Q: A target phenylalanine, gripped by aromatic side chains from the binder, marks this site on a polymerase beta nucleotidyltransferase domain-containing protein from unclassified Nitrospirota.

The target: MLRTTRRERIKSLAEDFNLDLIILFRMESKGLSCKKNDIDIAVRCNKKECDTHWDRGLVKAMADIFNNSRIALYQINEADPFLLFEIAYDGVPIYEKTQETYAAFQAWALDKFKKAEATLKQAQAMARL

The starting minibinder: GPSVFEQFKGMYQRGEELAEMLKDPSVSEEEKAAAREELKNLETAFSELAKSAFKNGNISLEAFKAQ

The two are predicted to dock like this:
Amino acid sequence: MLRTTRRERIKSLAEDFNLDLIILFRMESKGLSCKKNDIDIAVRCNKKECDTHWDRGLVKAMADIFNNSRIALYQINEADPFLLFEIAYDGVPIYEKTQETYAAFQAWALDKFKKAEATLKQAQAMARL
Amino acid sequence: GPSVFEQFKGMYQRGEELAEMLKDPSVSEEEKAAAREELKNLETAFSELAKSAFKNGNISLEAFKAQ
């Protein structure tokens, strides 16, 4: 299959590292071409084992697949609500474990952003008392 | 300048700082009054930035789902 080398390599990588979601983002801010800049990749692991040592292996694998040593890796499980919303808004999924994984992530990220906004509104309202 | 997402984060972090000041008994009532006013202005600014970003379609899950 034509696209199978990169697509299949990404799928195998996701399985090896127990990822359910891989998203490229900040492509718009880089003028639609990011070959010479950092490739910003967000990943979600369905285990709590995604630590720093695990990340180095993942970064190496991504660099090989994309022919680019400048991989900026972001763990979705550790991202603050505003980074989560950026990933959901600006991101392009290149792997999702099921057809619904990315859509569910987007909804969850929006909910986290809305809750952060509501917390700020609540703090202001309470301060008036 | 900072991205819209960095602006949201900064506003939220400052809001948390102000809320903590209001709980601190060592902070003067004059400083608490200033913090309340800043928090009010900050919430307003956060909401206005969110409205601008969503209305322009730059921050919209519907746009992502339409692809």

How do they meet?

A: That phenylalanine is F82, held by the three-helix binder's F8, Y12 and F46. Structures and binding outcomes here are all predictions drawn from modelled interfaces, not measurements. Each variant edits the incumbent, the best binder so far, and the residues it touches are the target's.

Q: What does K to W at position 9 do?

A: K9, in helix 1, rests against F82 and forms a salt bridge with D80. The edit is predicted to impair binding. No reliable pose emerges, perhaps because tryptophan cannot pair with the acid.

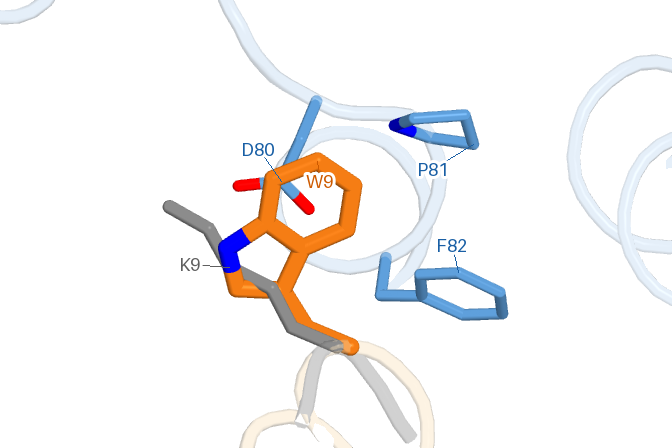
K to W at position 9 near D80, P81 and F82, with the old side chain gray, the new orange and target residues blue. Only one of the repeated predictions is pictured each time, with dashes for its possible hydrogen bonds; some don't hold up in repeat predictions, and the text doesn't count them.

Q: And F to L at position 64?

A: F64, in helix 3, contacts A88, Y89 and Q106. Leucine is predicted to improve binding, giving a new incumbent. It meets L110 instead, while binder L61 leaves Q106; the smaller hydrophobic group may settle more comfortably.

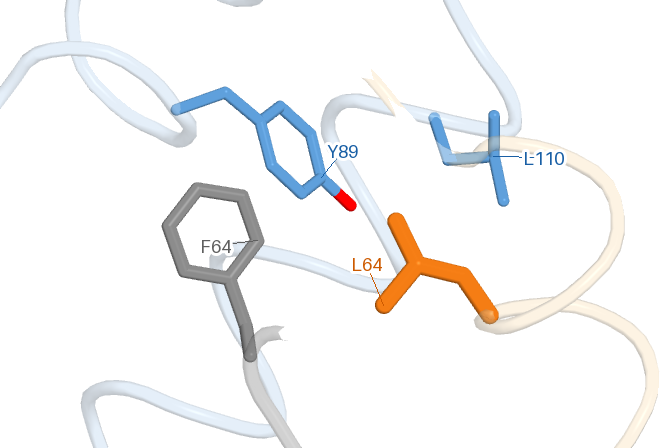
F to L at position 64, with Y89 and L110.

Q: E to D at position 43?

A: E43, in helix 2, lies against L120, K121 and Q124. By the model, this variant is far less likely to bind. Its placement is uncertain; aspartate keeps the charge but may lack the reach.

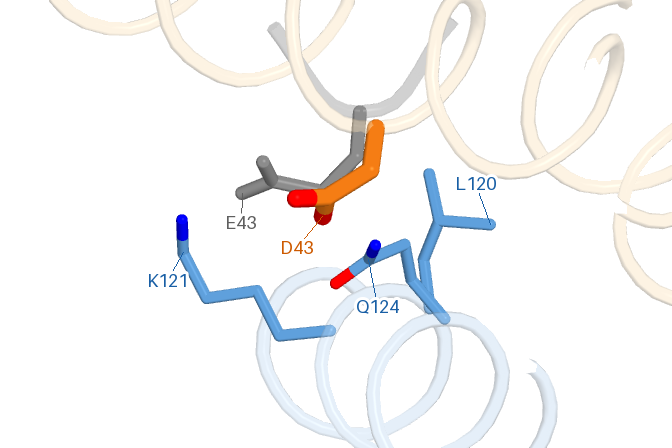
E to D at position 43, with L120, K121 and Q124.

Q: K to L at position 65?

A: K65, in helix 3, has no lasting contact. Leucine is predicted to diminish binding sharply. No dependable pose results, and the contacts do not say why.

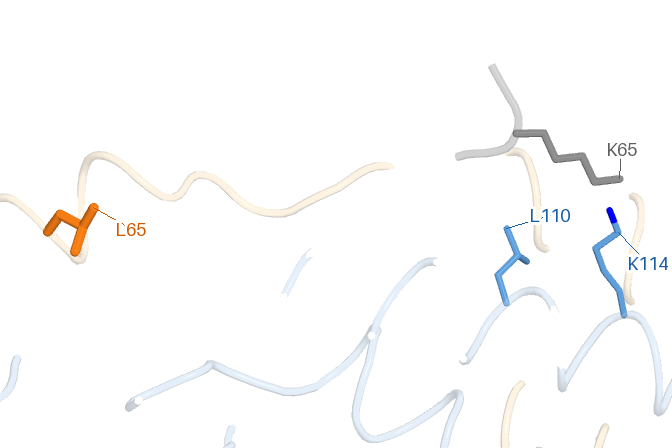
K to L at position 65, with L110 and K114.

Q: What about L to N at position 61?

A: L61, in helix 3, now lacks a stable partner. The edit is predicted to impair binding. Asparagine finds none either, and the binder shifts, bringing its A50 against F113. Leucine may help hold the helices in place.

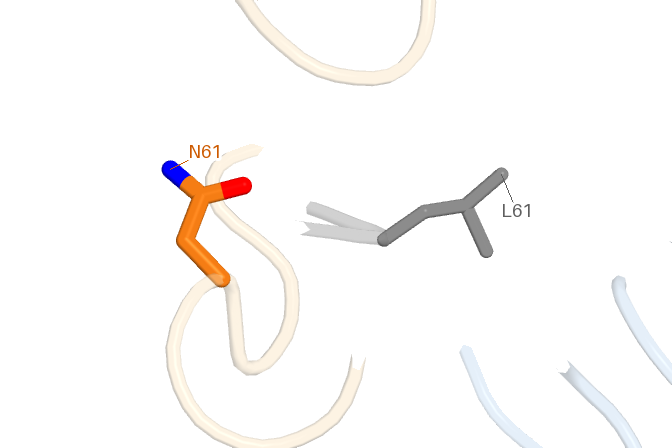
L to N at position 61, with no target residue close enough to draw.

Q: F to I at position 5?

A: F5, in helix 1, sits against F85, E86 and D90. Isoleucine is predicted to impair binding severely. The pose is unresolved, suggesting that a branched side chain cannot replace the flat ring.

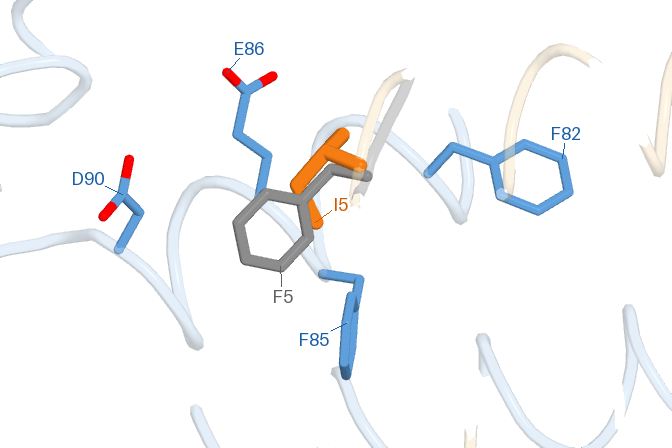
F to I at position 5, with F82, F85, E86 and D90.

Q: K to Q at position 65?

A: K65 has no regular partner. The model makes this variant less likely to bind. Glutamine gains no lasting contact, leaving the loss unexplained.

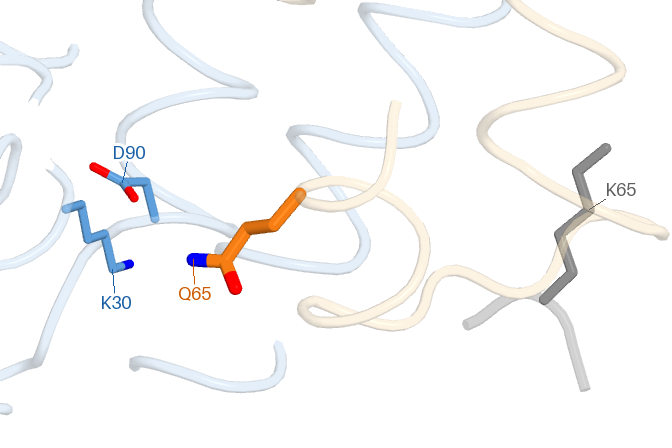
K to Q at position 65, with K30 and D90.

Q: F to R at position 5?

A: F5 touches F85 and the acids E86 and D90. Arginine is predicted to diminish binding greatly. No trustworthy pose appears; a charge apparently cannot substitute for aromatic packing.

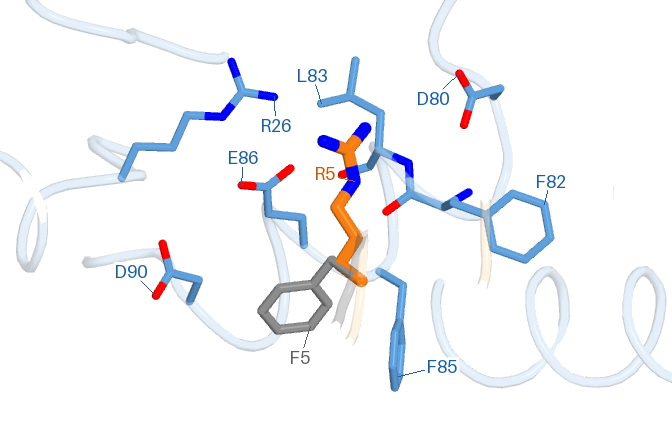
F to R at position 5, with nearby F82, F85, E86 and D90.

Q: A to K at position 50?

A: A50, in helix 2, only grazes E117. Lysine is predicted to boost binding, and this variant becomes the incumbent. K50 lies along E117 and forms a salt bridge, the likely source of the gain. Binder F54, I59 and L61 also reach Y89, F113 and Q106, respectively.

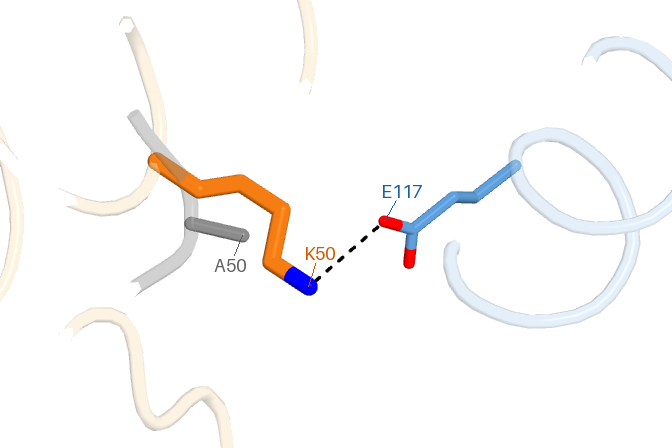
A to K at position 50, with E117.

Q: F to M at position 5, E to R at position 43 and Q to V at position 67 together?

A: F5 contacts F85, E86 and Y89; E43 meets K121 and Q124; the terminal Q67 touches Y89. The combination is much less likely to bind, by the model, and has no clear pose. Losing the ring or putting arginine beside K121 could hurt, but neither is isolated.

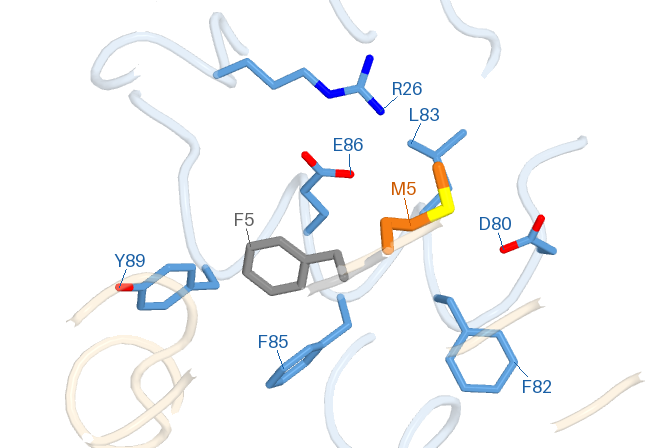
F to M at position 5, with nearby F82, F85, E86 and Y89.

Q: K to S at position 65?

A: K65 now brushes Q106. Serine is predicted to impair binding heavily. It has no stable partner, binder L61 loses Q106 and A107, and I59 trades F113 for Y89. Binder K50 also nears the like-charged K121, so the damage may be indirect.

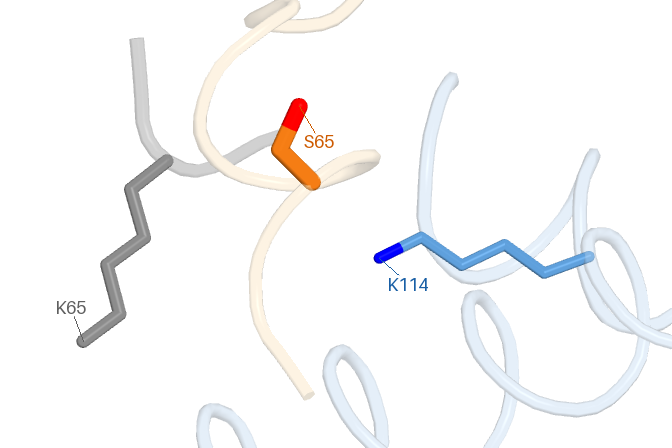
K to S at position 65, with K114.

Q: S to T at position 47?

A: S47, in helix 2, makes no consistent contact. Predicted binding is essentially unchanged, so the incumbent stays. Threonine also finds no partner, which probably explains the tie.

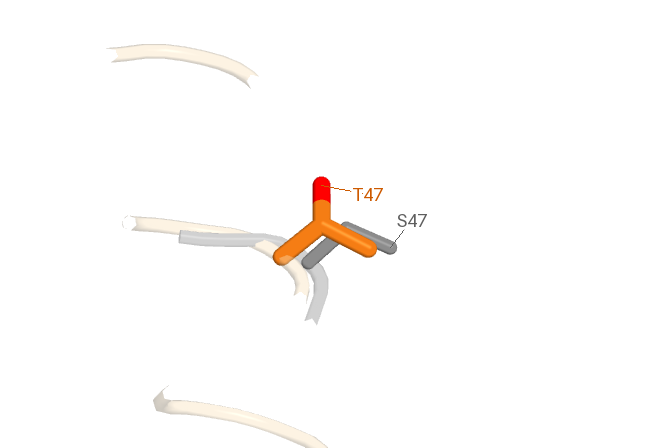
S to T at position 47, with no target residue close enough to draw.

Q: K to F at position 65?

A: K65 just skims Q106. With phenylalanine, the model finds binding far less likely. The ring reaches L110, and binder G57 and N58 gain backbone hydrogen bonds to Y89, but I59 loses L110 and F113, and L61 loses Q106. Lysine may support the local arrangement in a way its contacts do not reveal.

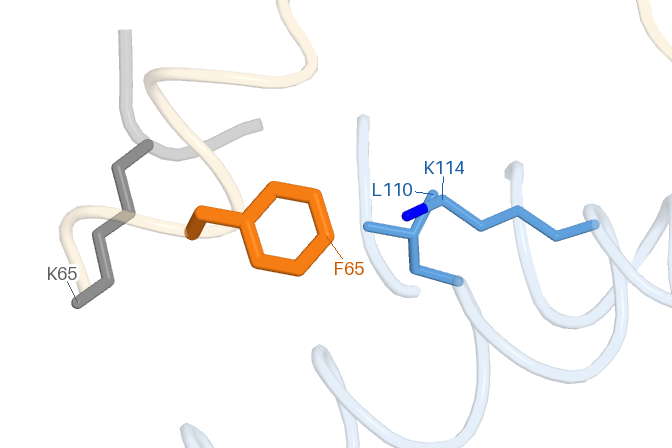
K to F at position 65, with L110 and K114.

Q: Y to H at position 12, K to R at position 65 and Q to E at position 67?

A: Y12, in helix 1, contacts F82, A116 and T119; K65 brushes Q106; Q67 meets Y89. Together the edits are predicted to diminish binding. H12 keeps F82 and hydrogen-bonds to T119 and the A116 backbone, R65 has no partner, and E67 grazes K114. Binder F54 loses F85 and Y89, so lost packing may outweigh the new bonds, though no single edit can be blamed.

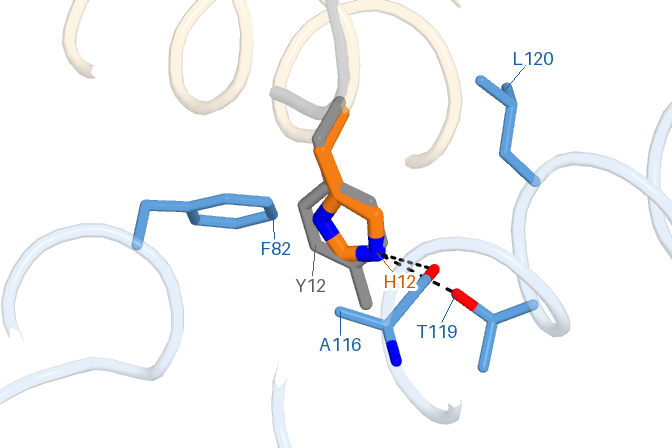
Y to H at position 12, with F82, A116, T119 and L120.

Q: K to E at position 40?

A: K40, in helix 2, lightly touches Q124. Predicted binding holds level, and the incumbent remains. Glutamate touches Q124 just as lightly, while binder L64 gains packing and a backbone hydrogen bond with Q106. Charge seems unimportant at this position.

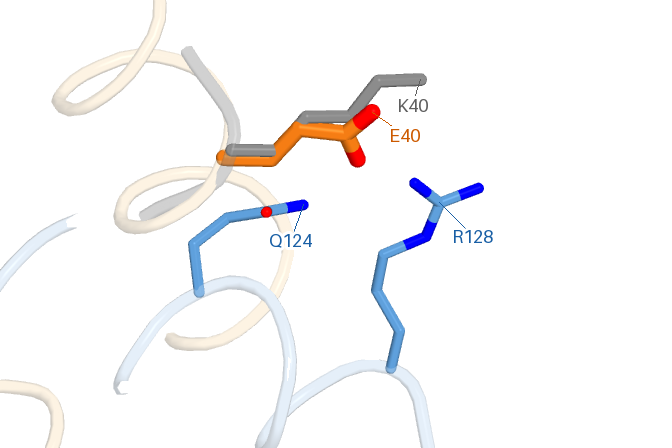
K to E at position 40, with Q124 and R128.

Q: F to L at position 5, L to F at position 22 and F to R at position 54?

A: F5 meets F85, E86 and Y89; L22, in helix 1, meets A127; F54, in helix 2, covers F85 and Y89. The set is predicted to impair binding drastically, with no settled pose. Stripping rings from the F85 patch is a plausible cause, though the edits are inseparable.

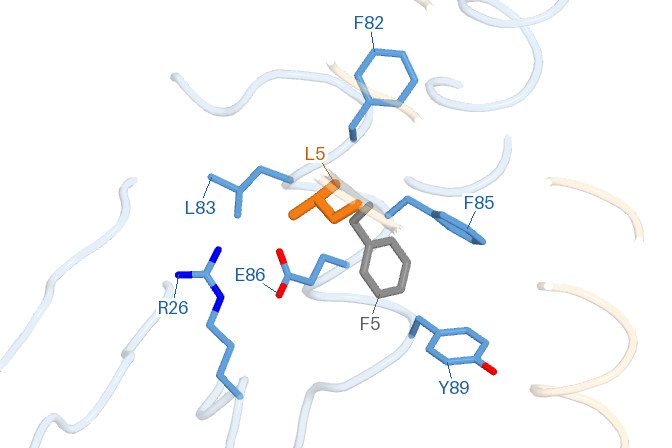
F to L at position 5, with nearby F82, F85, E86 and Y89.

Q: A to F at position 19, K to Y at position 50 and F to E at position 54?

A: A19, in helix 1, grazes A123; K50 pairs with E117; F54 covers F85 and Y89. By the model, binding becomes much less likely. No convincing pose forms. The lost salt bridge, an acid facing aromatic rings, or crowding at position 19 could each contribute.

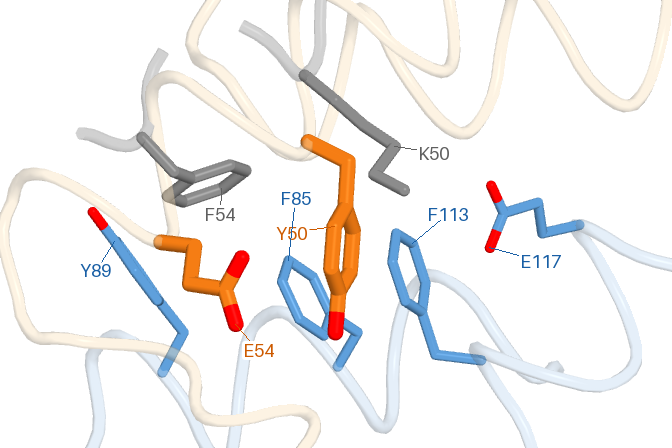
K to Y at position 50 and F to E at position 54, with F85, Y89, F113 and E117.

Q: E to M at position 16, S to T at position 47 and A to L at position 53?

A: None of the old residues, E16 in helix 1 or S47 and A53 in helix 2, has a lasting contact. The trio is predicted to boost binding and becomes the incumbent. M16 reaches T119 and L120, and L53 covers F85 and Y89 as binder F54 and I59 cede contacts. T47 hydrogen-bonds to K121, which also gains a salt bridge with binder E43. Threonine alone was neutral earlier, so the hydrophobic additions may matter more, but neither is isolated.

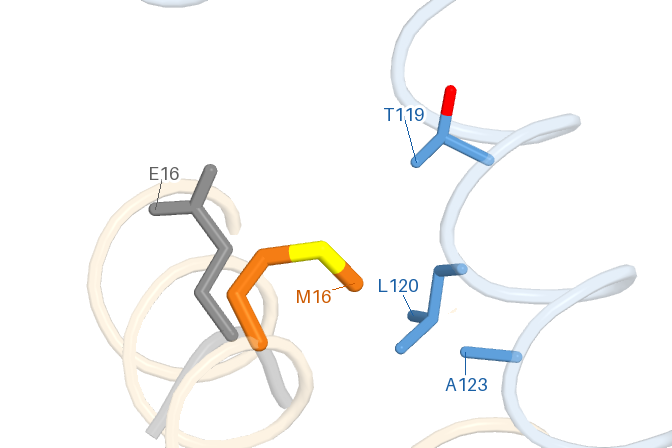
E to M at position 16, with T119, L120 and A123.

Q: K to A at position 40?

A: K40 now sits near the like-charged R128. Predicted binding hardly moves, and the incumbent stands. Alanine only brushes Q124, suggesting that any repulsion costs little.

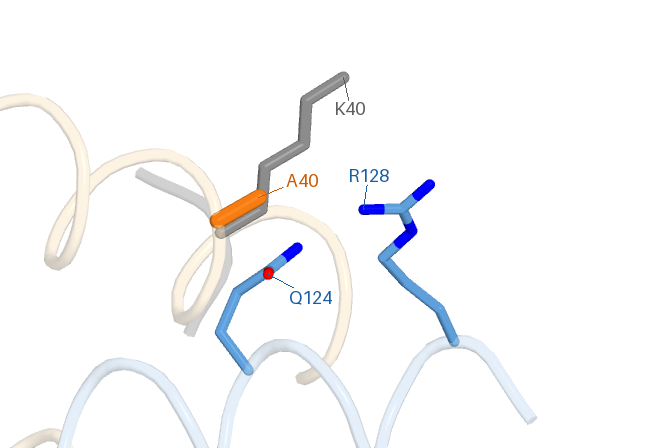
K to A at position 40, with Q124 and R128.

Q: Which design is best overall?

A: The incumbent carrying M16, T47, K50, L53 and L64. It has a confidently modelled interface and is predicted to bind far better than the start.

Its sequence: GPSVFEQFKGMYQRGMELAEMLKDPSVSEEEKAAAREELKNLETAFTELKKSLFKNGNISLEALKAQ

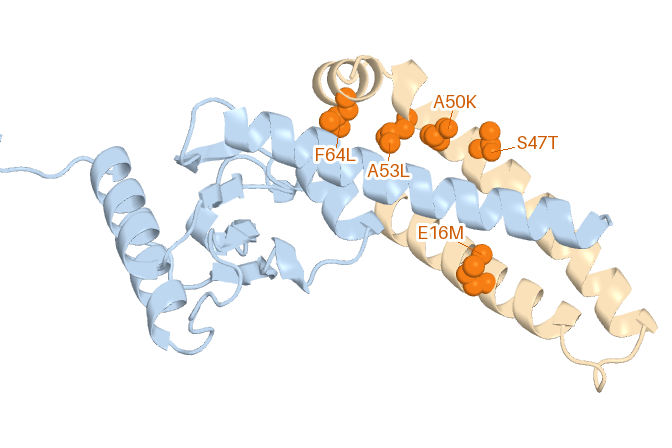
The final complex, with the target pale blue, the binder pale orange and side chains that differ from the start as orange spheres.

Q: What does this target want from a binder?

A: The predictions favor an aromatic core: binder F8, Y12 and F46 around F82, and F5 against F85 and Y89. Flexible hydrophobic side chains extend it, with M16 on L120, L53 and L61 on F85 and Y89, and L64 on L110. Long charged side chains suit the edges, pairing binder K9 with D80, E43 with K121 and K50 with E117.

Position 40 tolerates change. The predictions argue against removing the ring at position 5, shortening E43, putting tryptophan at position 9 or asparagine at position 61, and replacing K65, however little it appears to touch.